# Antibody mutations at the surface of a MarR family regulator

The target is a MarR family transcriptional regulator: MKYASETINLMAAFPGREFKMIELVRNATGARELTVRERSAARQGVLRVVKTLEEMGQVCCRPSRPGVRNAVTYFWGKCDMQ

The starting binder is an antibody Fv: VH: EVQLVQSGAEVKKPGASVKVSCKASGYTFTRLAMHWVRQAPGQGLEWIGGIIPALDHTFYRRKFQGRVTMTADTSTSTVYMELSSLRSEDTAVYYCARRDRDHGEFDYWGQGTLVTVSS VL: DVQVTQSPSSLSASVGDRVTITCRSSESPLYISGKDPLSWYLHKPGKAPQLLIYEASTRASGVPDRFSGSGSGTDFTLTISSLQPEDFATYYCQQHLGLTVTFGQGTKVEIK

In silico complex, binder last:
């Protein structure tokens, strides 16, 4: 799956570190400048990887602030909710 | 019930390659990583690497990088490990082991495959 | 890479003895849940390894009460409170970080 290695290598090296989607996309694309179409495609590719990892129990999706929808973050680890 | 069934024993000459299979059943094959672990005679367990079938993503212990290739066939729920440029030191029992989703331990193991490398 | 060292390499004990095996990692990979990614396995010749303990101290299903795990961070212990004839085997600790896995070198437990 495209971007799987880049995304896994970053997230798994820093278990528990929260990443925003923009950070994951920058890592996956080598931080190069992208057209609007390229950015949208890269975001969708990275999201597929992250969602697959979440379904496997390897990645958790978390809001970075309560009530802020656009501040979703992802980290390597379990969603330990109390 | 979860089962991991491996291919039979192999005898190879130095410099050859070997391909060991591990057929999984009793769970959603693509949802969990499959790892490979070996034990040479008189030695401890040695982790080789693994594959995430859903992502077609492989990860190998540095020692094996360049000699090992792992693949998955989702239509048959089977993982393969191929080790090339075999040496006598590669003589071992090779195990596939499923990595548990929730805790990351190896909860199910294949029966093992003896690979013998002899001149 | 994480290094994992077991002690002792082998031991001899009698049925009924308390047996203690230690495992030390070169790093503490714990970042997120307070749960140590450390497991213990039993391995007998001709059989696949069998999971005993995961997350340092949780017994796997079907594992007898005499097996217990403790420790945190870099120092961990497997204890067999009363050794039984079926417990002679080689024991391995295993730590994982992300997708990578490291086994200790093993501890062979021989029954006198």

The site combines helical stretches around Ser5, Ile8 and Met56, loops around Pro15 and Gly57, and the segment from Phe75 to Met81. Antibody residues are marked HC (heavy chain) or LC (light chain), and unmarked residues belong to the target. Numbering is sequential along each chain.

Every structure and every effect on binding described here is computed, not measured. Each mutant is built on the current lead, initially the starting binder, and compared with it.

## HC I52L

HC Ile52, in CDR-H2, rests against Met56. What happens when it becomes leucine?

The mutation is predicted to stabilize the complex, and this mutant becomes the current lead. Leucine keeps the Met56 contact, while nearby HC Leu55 gains one with Ala4. Moving the side chain's branch point may let the loop settle better against the helices.

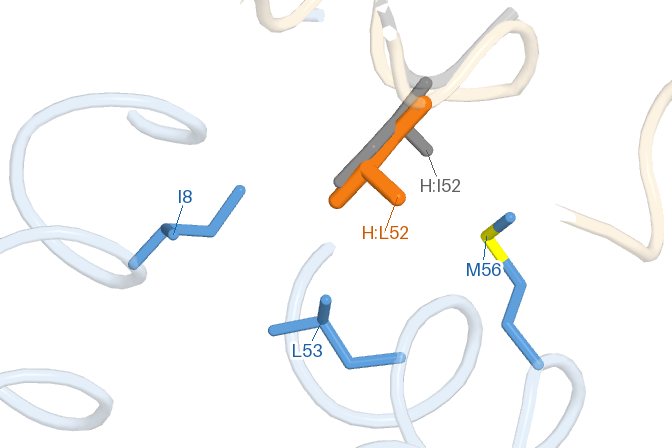
HC I52L with Ile8, Leu53 and Met56, showing the old side chain in gray, the new one in orange and target residues in blue. Each close-up shows one of several predicted models, with close polar atoms joined by dashes; a bond that most other predictions lack is treated as absent in the text.

## HC G104W

HC Gly104, in CDR-H3, has no lasting contact with the target. What does tryptophan do here?

Computed binding goes up, and the mutation is carried forward. Tryptophan hydrogen-bonds to the Gly57 backbone and lies against Gln58, Gly77 and Lys78. Hydrogen bonds also appear from HC Arg99 to Gln58 and from the HC His103 backbone to Lys78. The ring probably helps by reaching surface that glycine leaves unused.

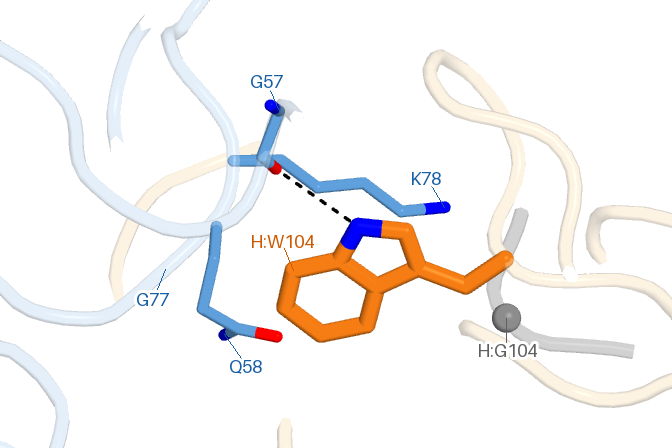
HC G104W with Gly57, Gln58, Gly77 and Lys78.

## HC R101E/LC L99I

HC Arg101 hydrogen-bonds to the backbone of Glu54 and Glu55 and touches Met56 and Gly57, while LC Leu99 meets Trp76. How do glutamate and isoleucine fare in their respective places?

The pair is predicted to destabilize the complex severely and is dropped. HC Glu101 only grazes the target, and HC Arg99 loses its bond to Gln58. LC Ile99 still meets Trp76. Glutamate cannot donate arginine's hydrogen bonds and brings negative charge to an acidic patch, making it the likelier cause, though neither mutation is tested alone.

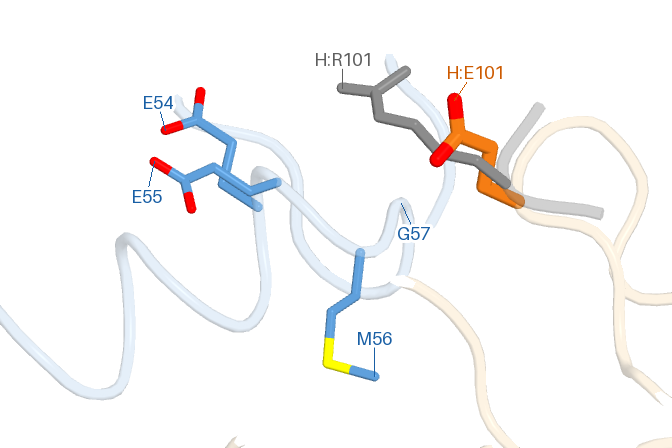
HC R101E with Glu54, Glu55, Met56 and Gly57.

## HC T30K

HC Thr30, in CDR-H1, only brushes Met56. Does a longer, charged lysine make a difference?

Computed binding stays about the same, and the current lead stands. Lysine also just brushes Met56, suggesting a peripheral position. The backbone hydrogen bond between HC Leu55 and Met1 disappears without evident cost.

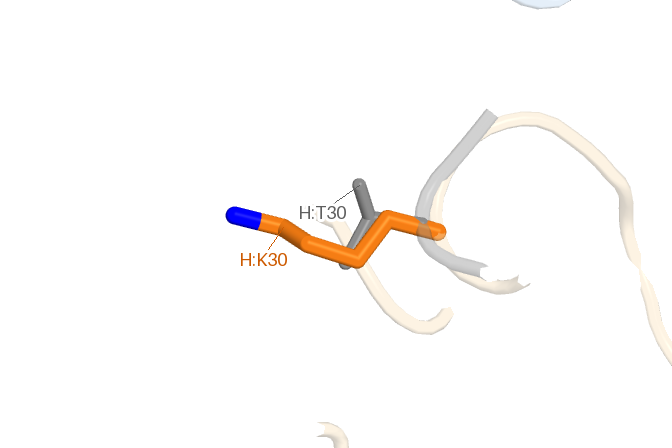
HC T30K, with no target residue near enough to draw.

## LC I32F

LC Ile32, in CDR-L1, sits against Gly16 and Phe75. What follows from making it phenylalanine?

Predicted stability hardly moves, so isoleucine stays. The ring gives up both contacts and only skims Lys78, and the HC His103 bond to Lys78 is lost. Isoleucine's contacts appear to be dispensable.

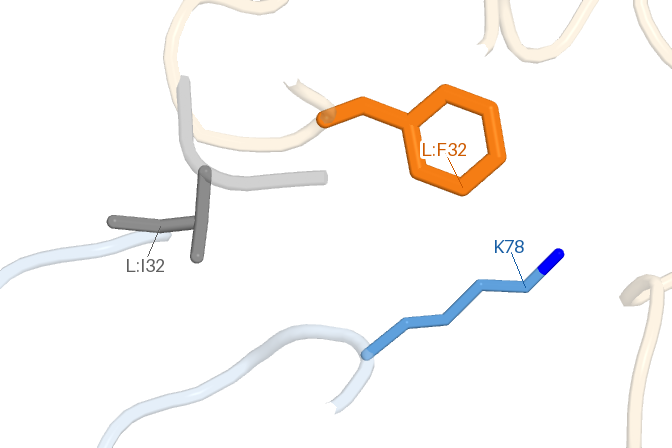
LC I32F with Lys78, the old binder overlaid on the new pose.

## LC S33K

Next along the loop, LC Ser33 touches Lys78. What if it becomes a lysine itself?

There is no clear change in computed binding, and the mutation is not kept. The new side chain lies against Met81 instead, apparently trading one modest contact for another.

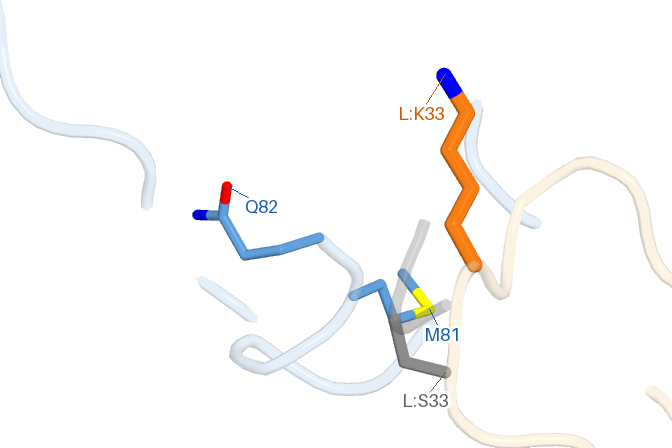
LC S33K with Met81 and Gln82, the old binder overlaid on the new pose.

## HC W104E

HC Trp104 bonds to the Gly57 backbone and covers Gln58, Gly77 and Lys78. How does glutamate compare?

The complex is predicted to be about as stable, and the current lead keeps tryptophan. Glutamate forms a salt bridge with Lys78, while LC Glu55 loses its own bridge to that lysine and several neighboring hydrogen bonds are exchanged. Charge pairing and the new bonds may offset the loss of the ring.

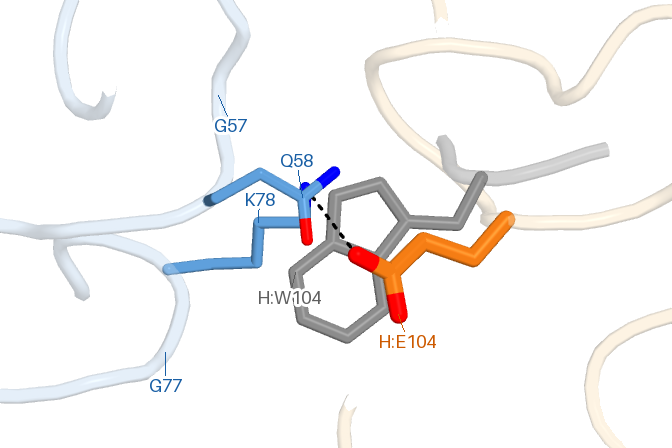
HC W104E with Gly57, Gln58, Gly77 and Lys78.

## HC H57A/W104Y

HC His57, in CDR-H2, hydrogen-bonds to Ser5 and leans on Ser5 and Ile8, while HC Trp104 spans Gly57, Gln58, Gly77 and Lys78. What comes of alanine at the first position and tyrosine at the second?

Computed binding goes down, and the mutant is set aside. Alanine scarcely reaches Ile8. Tyrosine retains the Gly57 hydrogen bond but not tryptophan's packing. Lost surface contact probably outweighs new contacts from LC Leu99 to Ile8 and Ala12, although the cost cannot be divided between the mutations.

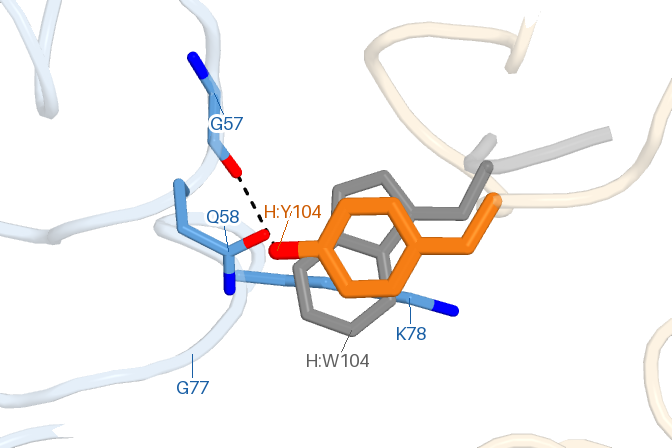
HC W104Y with Gly57, Gln58, Gly77 and Lys78.

## LC I32N

LC Ile32 offers a nonpolar side chain to Gly16 and Phe75. What is the effect of a polar asparagine?

The mutation is predicted to be roughly neutral and is left behind. Asparagine makes only glancing contact with Arg62, Phe75 and Asp80. As with phenylalanine, this suggests that the interface depends little on this side chain.

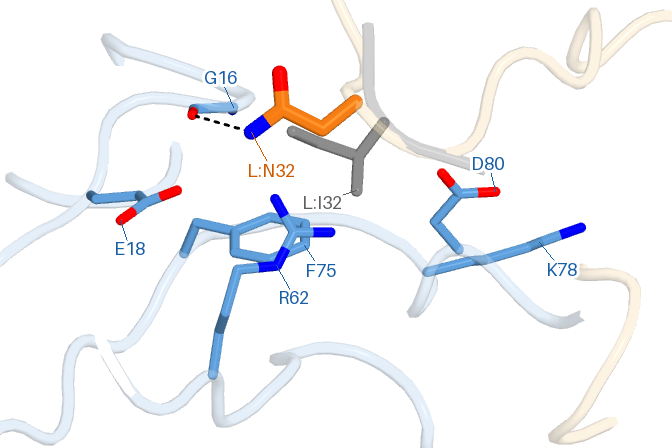
LC I32N with Gly16, Glu18, Arg62, Phe75, Lys78 and Asp80.

## LC S33I

LC Ser33 is small, polar and in contact with Lys78. How does the complex respond to isoleucine?

Computed binding holds roughly level, and serine remains. Isoleucine merely skirts Arg62, Asp80 and Gln82. Lys78 now touches LC Ile32 and bonds to the backbone of HC Asp102 instead of HC His103, so neighbors may compensate.

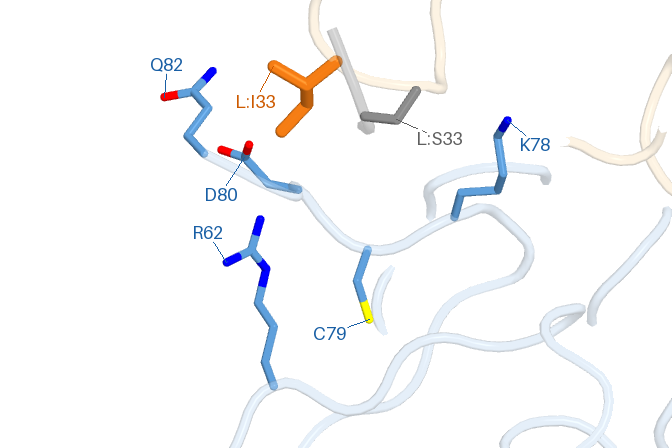
LC S33I with Arg62, Lys78, Cys79, Asp80 and Gln82.

## HC H57F/LC L97Y

HC His57 bonds to Ser5 and touches Ile8, whereas LC Leu97, in CDR-L3, has no consistent target contact. What happens when they become phenylalanine and tyrosine, respectively?

Together they are predicted to stabilize the complex, and this mutant becomes the current lead. HC Phe57 lies against Ser5 and Ile8 without the hydrogen bond, and LC Tyr97 reaches Pro15. LC Leu99 adds contacts with Ile8 and Ala12, and LC Ile32 with Glu18, while HC Arg101 leaves Gly57. Aromatic rings suit proline and other nonpolar surfaces, so broader packing is a plausible reason, but neither mutation can be credited separately.

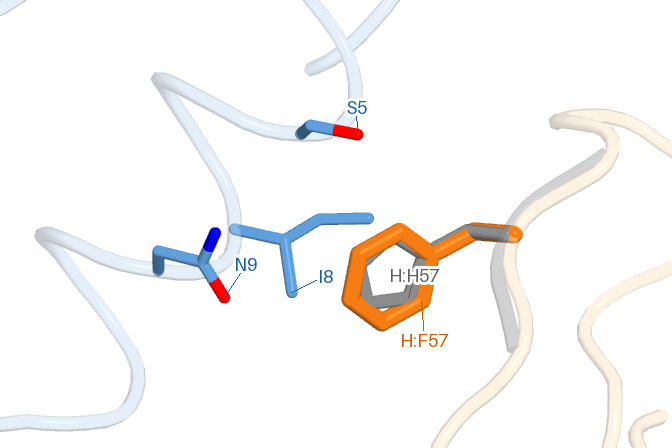
HC H57F with Ser5, Ile8 and Asn9.

## HC F106L

HC Phe106, near the base of CDR-H3, makes no sustained contact with the target. Does a change to leucine matter?

Predicted stability is essentially unchanged, and phenylalanine is retained. Leucine also stays clear of the target, which may explain the tolerance. Elsewhere, HC Arg101 regains Gly57 and LC Ile32 loses Glu18.

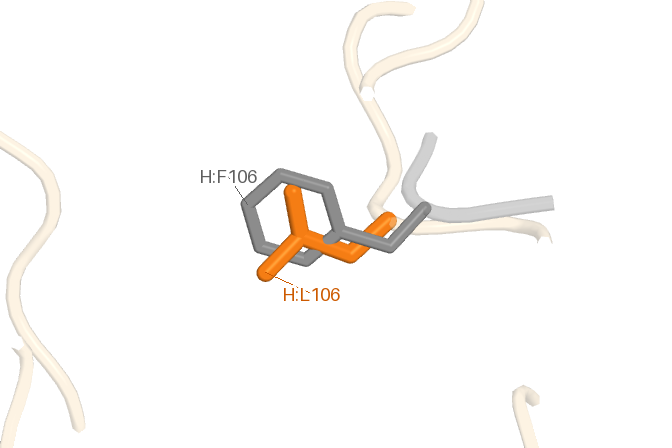
HC F106L, with no target residue near enough to draw.

## LC L30I

LC Leu30, in CDR-L1, lightly brushes Pro15 and Gly16. What does its isomer isoleucine do?

Computed binding is much as before, so the current lead is unchanged. Isoleucine has no persistent target contact, and leucine's faint ones probably contribute little.

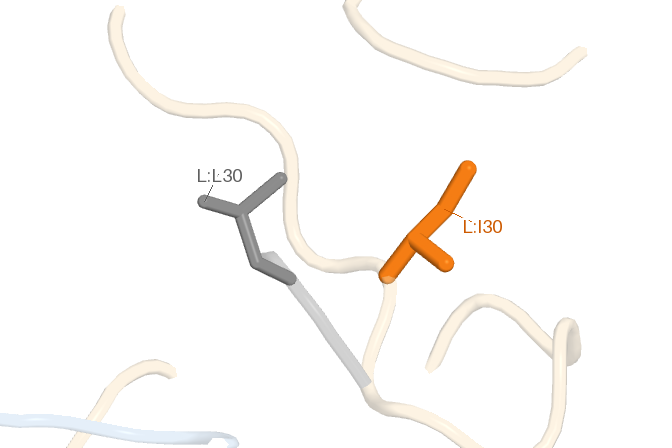
LC L30I, the old binder overlaid on the new pose, with no target residue near enough to draw.

## LC Y31F/I32F

LC Tyr31 lies against Pro15, Trp76 and Gly77, and LC Ile32 against Glu18 and Phe75. What if both become phenylalanine?

The pair has little predicted effect and is not adopted. LC Phe31 keeps tyrosine's contacts and adds a backbone-to-backbone hydrogen bond with Lys78, while LC Phe32 shifts onto Lys78. The packing at LC position 31 seems to rely on the ring more than the hydroxyl.

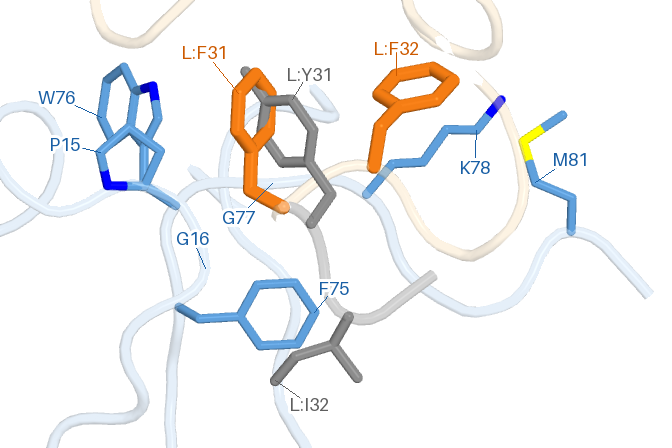
LC Y31F/I32F with Pro15, Gly16, Phe75, Trp76, Gly77, Lys78 and Met81.

## LC L30D

LC Leu30 sits just within reach of Pro15 and Gly16. How does a negatively charged aspartate fare?

Computed binding is about level, and leucine stays. Aspartate finds no steady partner on the target, and LC Ile32 loses Glu18 and Phe75. This fits a forgiving edge of the interface.

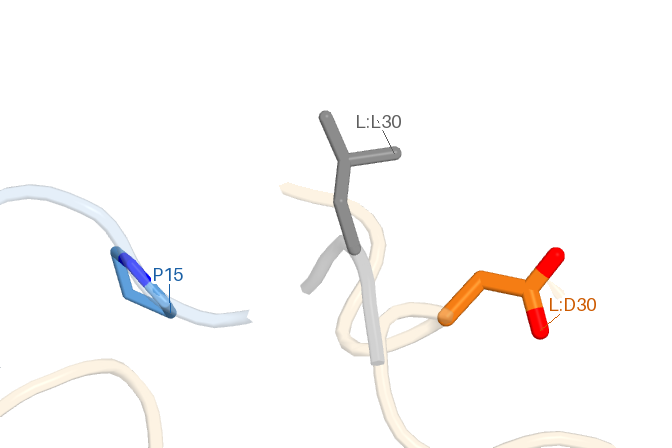
LC L30D with Pro15.

## HC L52K/R99K

HC Leu52 rests on Met56, and HC Arg99, in CDR-H3, hydrogen-bonds to Gln58. What results from lysine at both positions?

Computed binding falls sharply, and the mutant is rejected. Its placement on the target is too uncertain for contacts to explain the result. A charge beside nonpolar Met56 could be costly, as could losing arginine's hydrogen-bonding geometry, and either or both may be responsible.

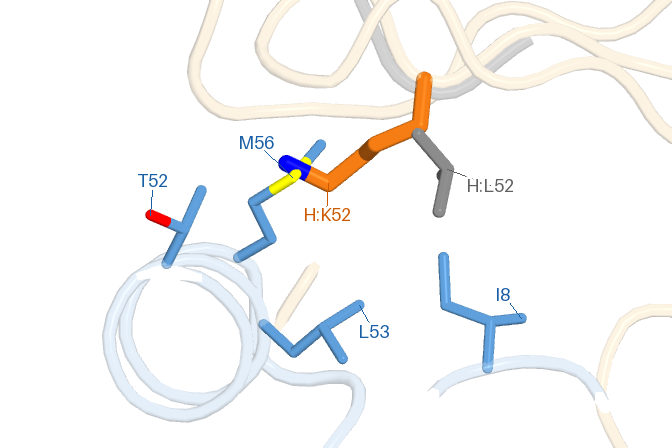
HC L52K with Ile8, Thr52, Leu53 and Met56, the mutant overlaid on the earlier design's pose.

## HC W104D

HC Trp104 still bonds to Gly57 and contacts Gln58, Gly77 and Lys78. What happens with the much shorter aspartate?

The complex is predicted to be similarly stable, and tryptophan remains. Like glutamate, aspartate forms a salt bridge with Lys78 as LC Glu55 loses its own. HC Arg101 gains contacts with Gly57 and Lys78, while HC Leu55 loses its Met1 hydrogen bond. An acid again appears able to stand in for the ring.

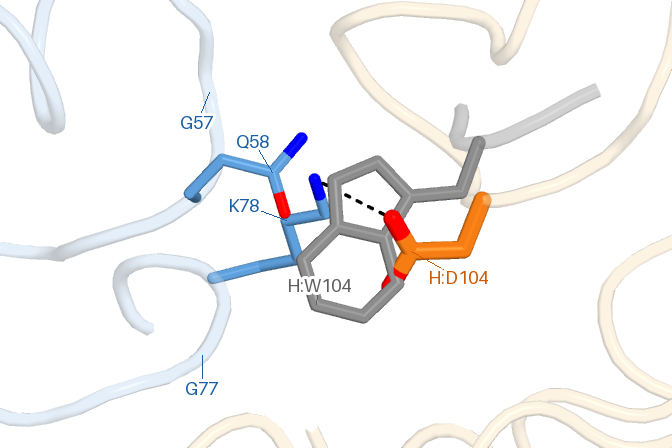
HC W104D with Gly57, Gln58, Gly77 and Lys78.

## HC I52L/H57F/G104W with LC L97Y

The best design overall carries these four mutations: VH: EVQLVQSGAEVKKPGASVKVSCKASGYTFTRLAMHWVRQAPGQGLEWIGGILPALDFTFYRRKFQGRVTMTADTSTSTVYMELSSLRSEDTAVYYCARRDRDHWEFDYWGQGTLVTVSS VL: DVQVTQSPSSLSASVGDRVTITCRSSESPLYISGKDPLSWYLHKPGKAPQLLIYEASTRASGVPDRFSGSGSGTDFTLTISSLQPEDFATYYCQQHYGLTVTFGQGTKVEIK

Its computed binding is far above that of the starting binder, and its interface is predicted with confidence.

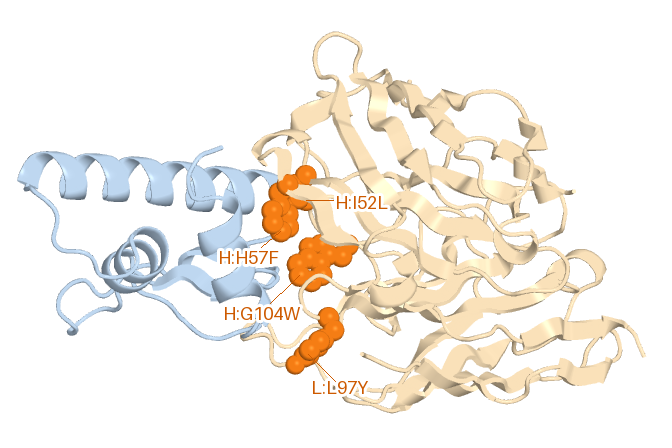
The whole final complex, with the target in pale blue, the binder in pale orange and side chains that differ from the start as orange spheres.

## What does this target want from a binder?

Against the helices, the predictions favor nonpolar side chains: HC Leu52 on Met56, and HC Leu55 among Met1, Ala4, Val49, Thr52 and Leu53. They also favor, as a pair, aromatic HC Phe57 on Ser5 and Ile8 and LC Tyr97 on Pro15. LC Leu99 and a ring at LC position 31 extend the packing to Trp76.

In CDR-H3, they favor keeping the arginines at HC positions 99 and 101, which bond to Gln58 and to the backbone of Glu54 and Glu55. HC position 104 does best with a side chain that engages Lys78, either tryptophan through packing or an acid through a salt bridge.

The substitutions tried at HC positions 30 and 106 and LC positions 30, 32 and 33 make little predicted difference. The predictions argue against glycine at HC position 104 and against three combinations: an acid at HC position 101 with LC L99I, lysines at HC positions 52 and 99, and reduced packing at HC positions 57 and 104 together.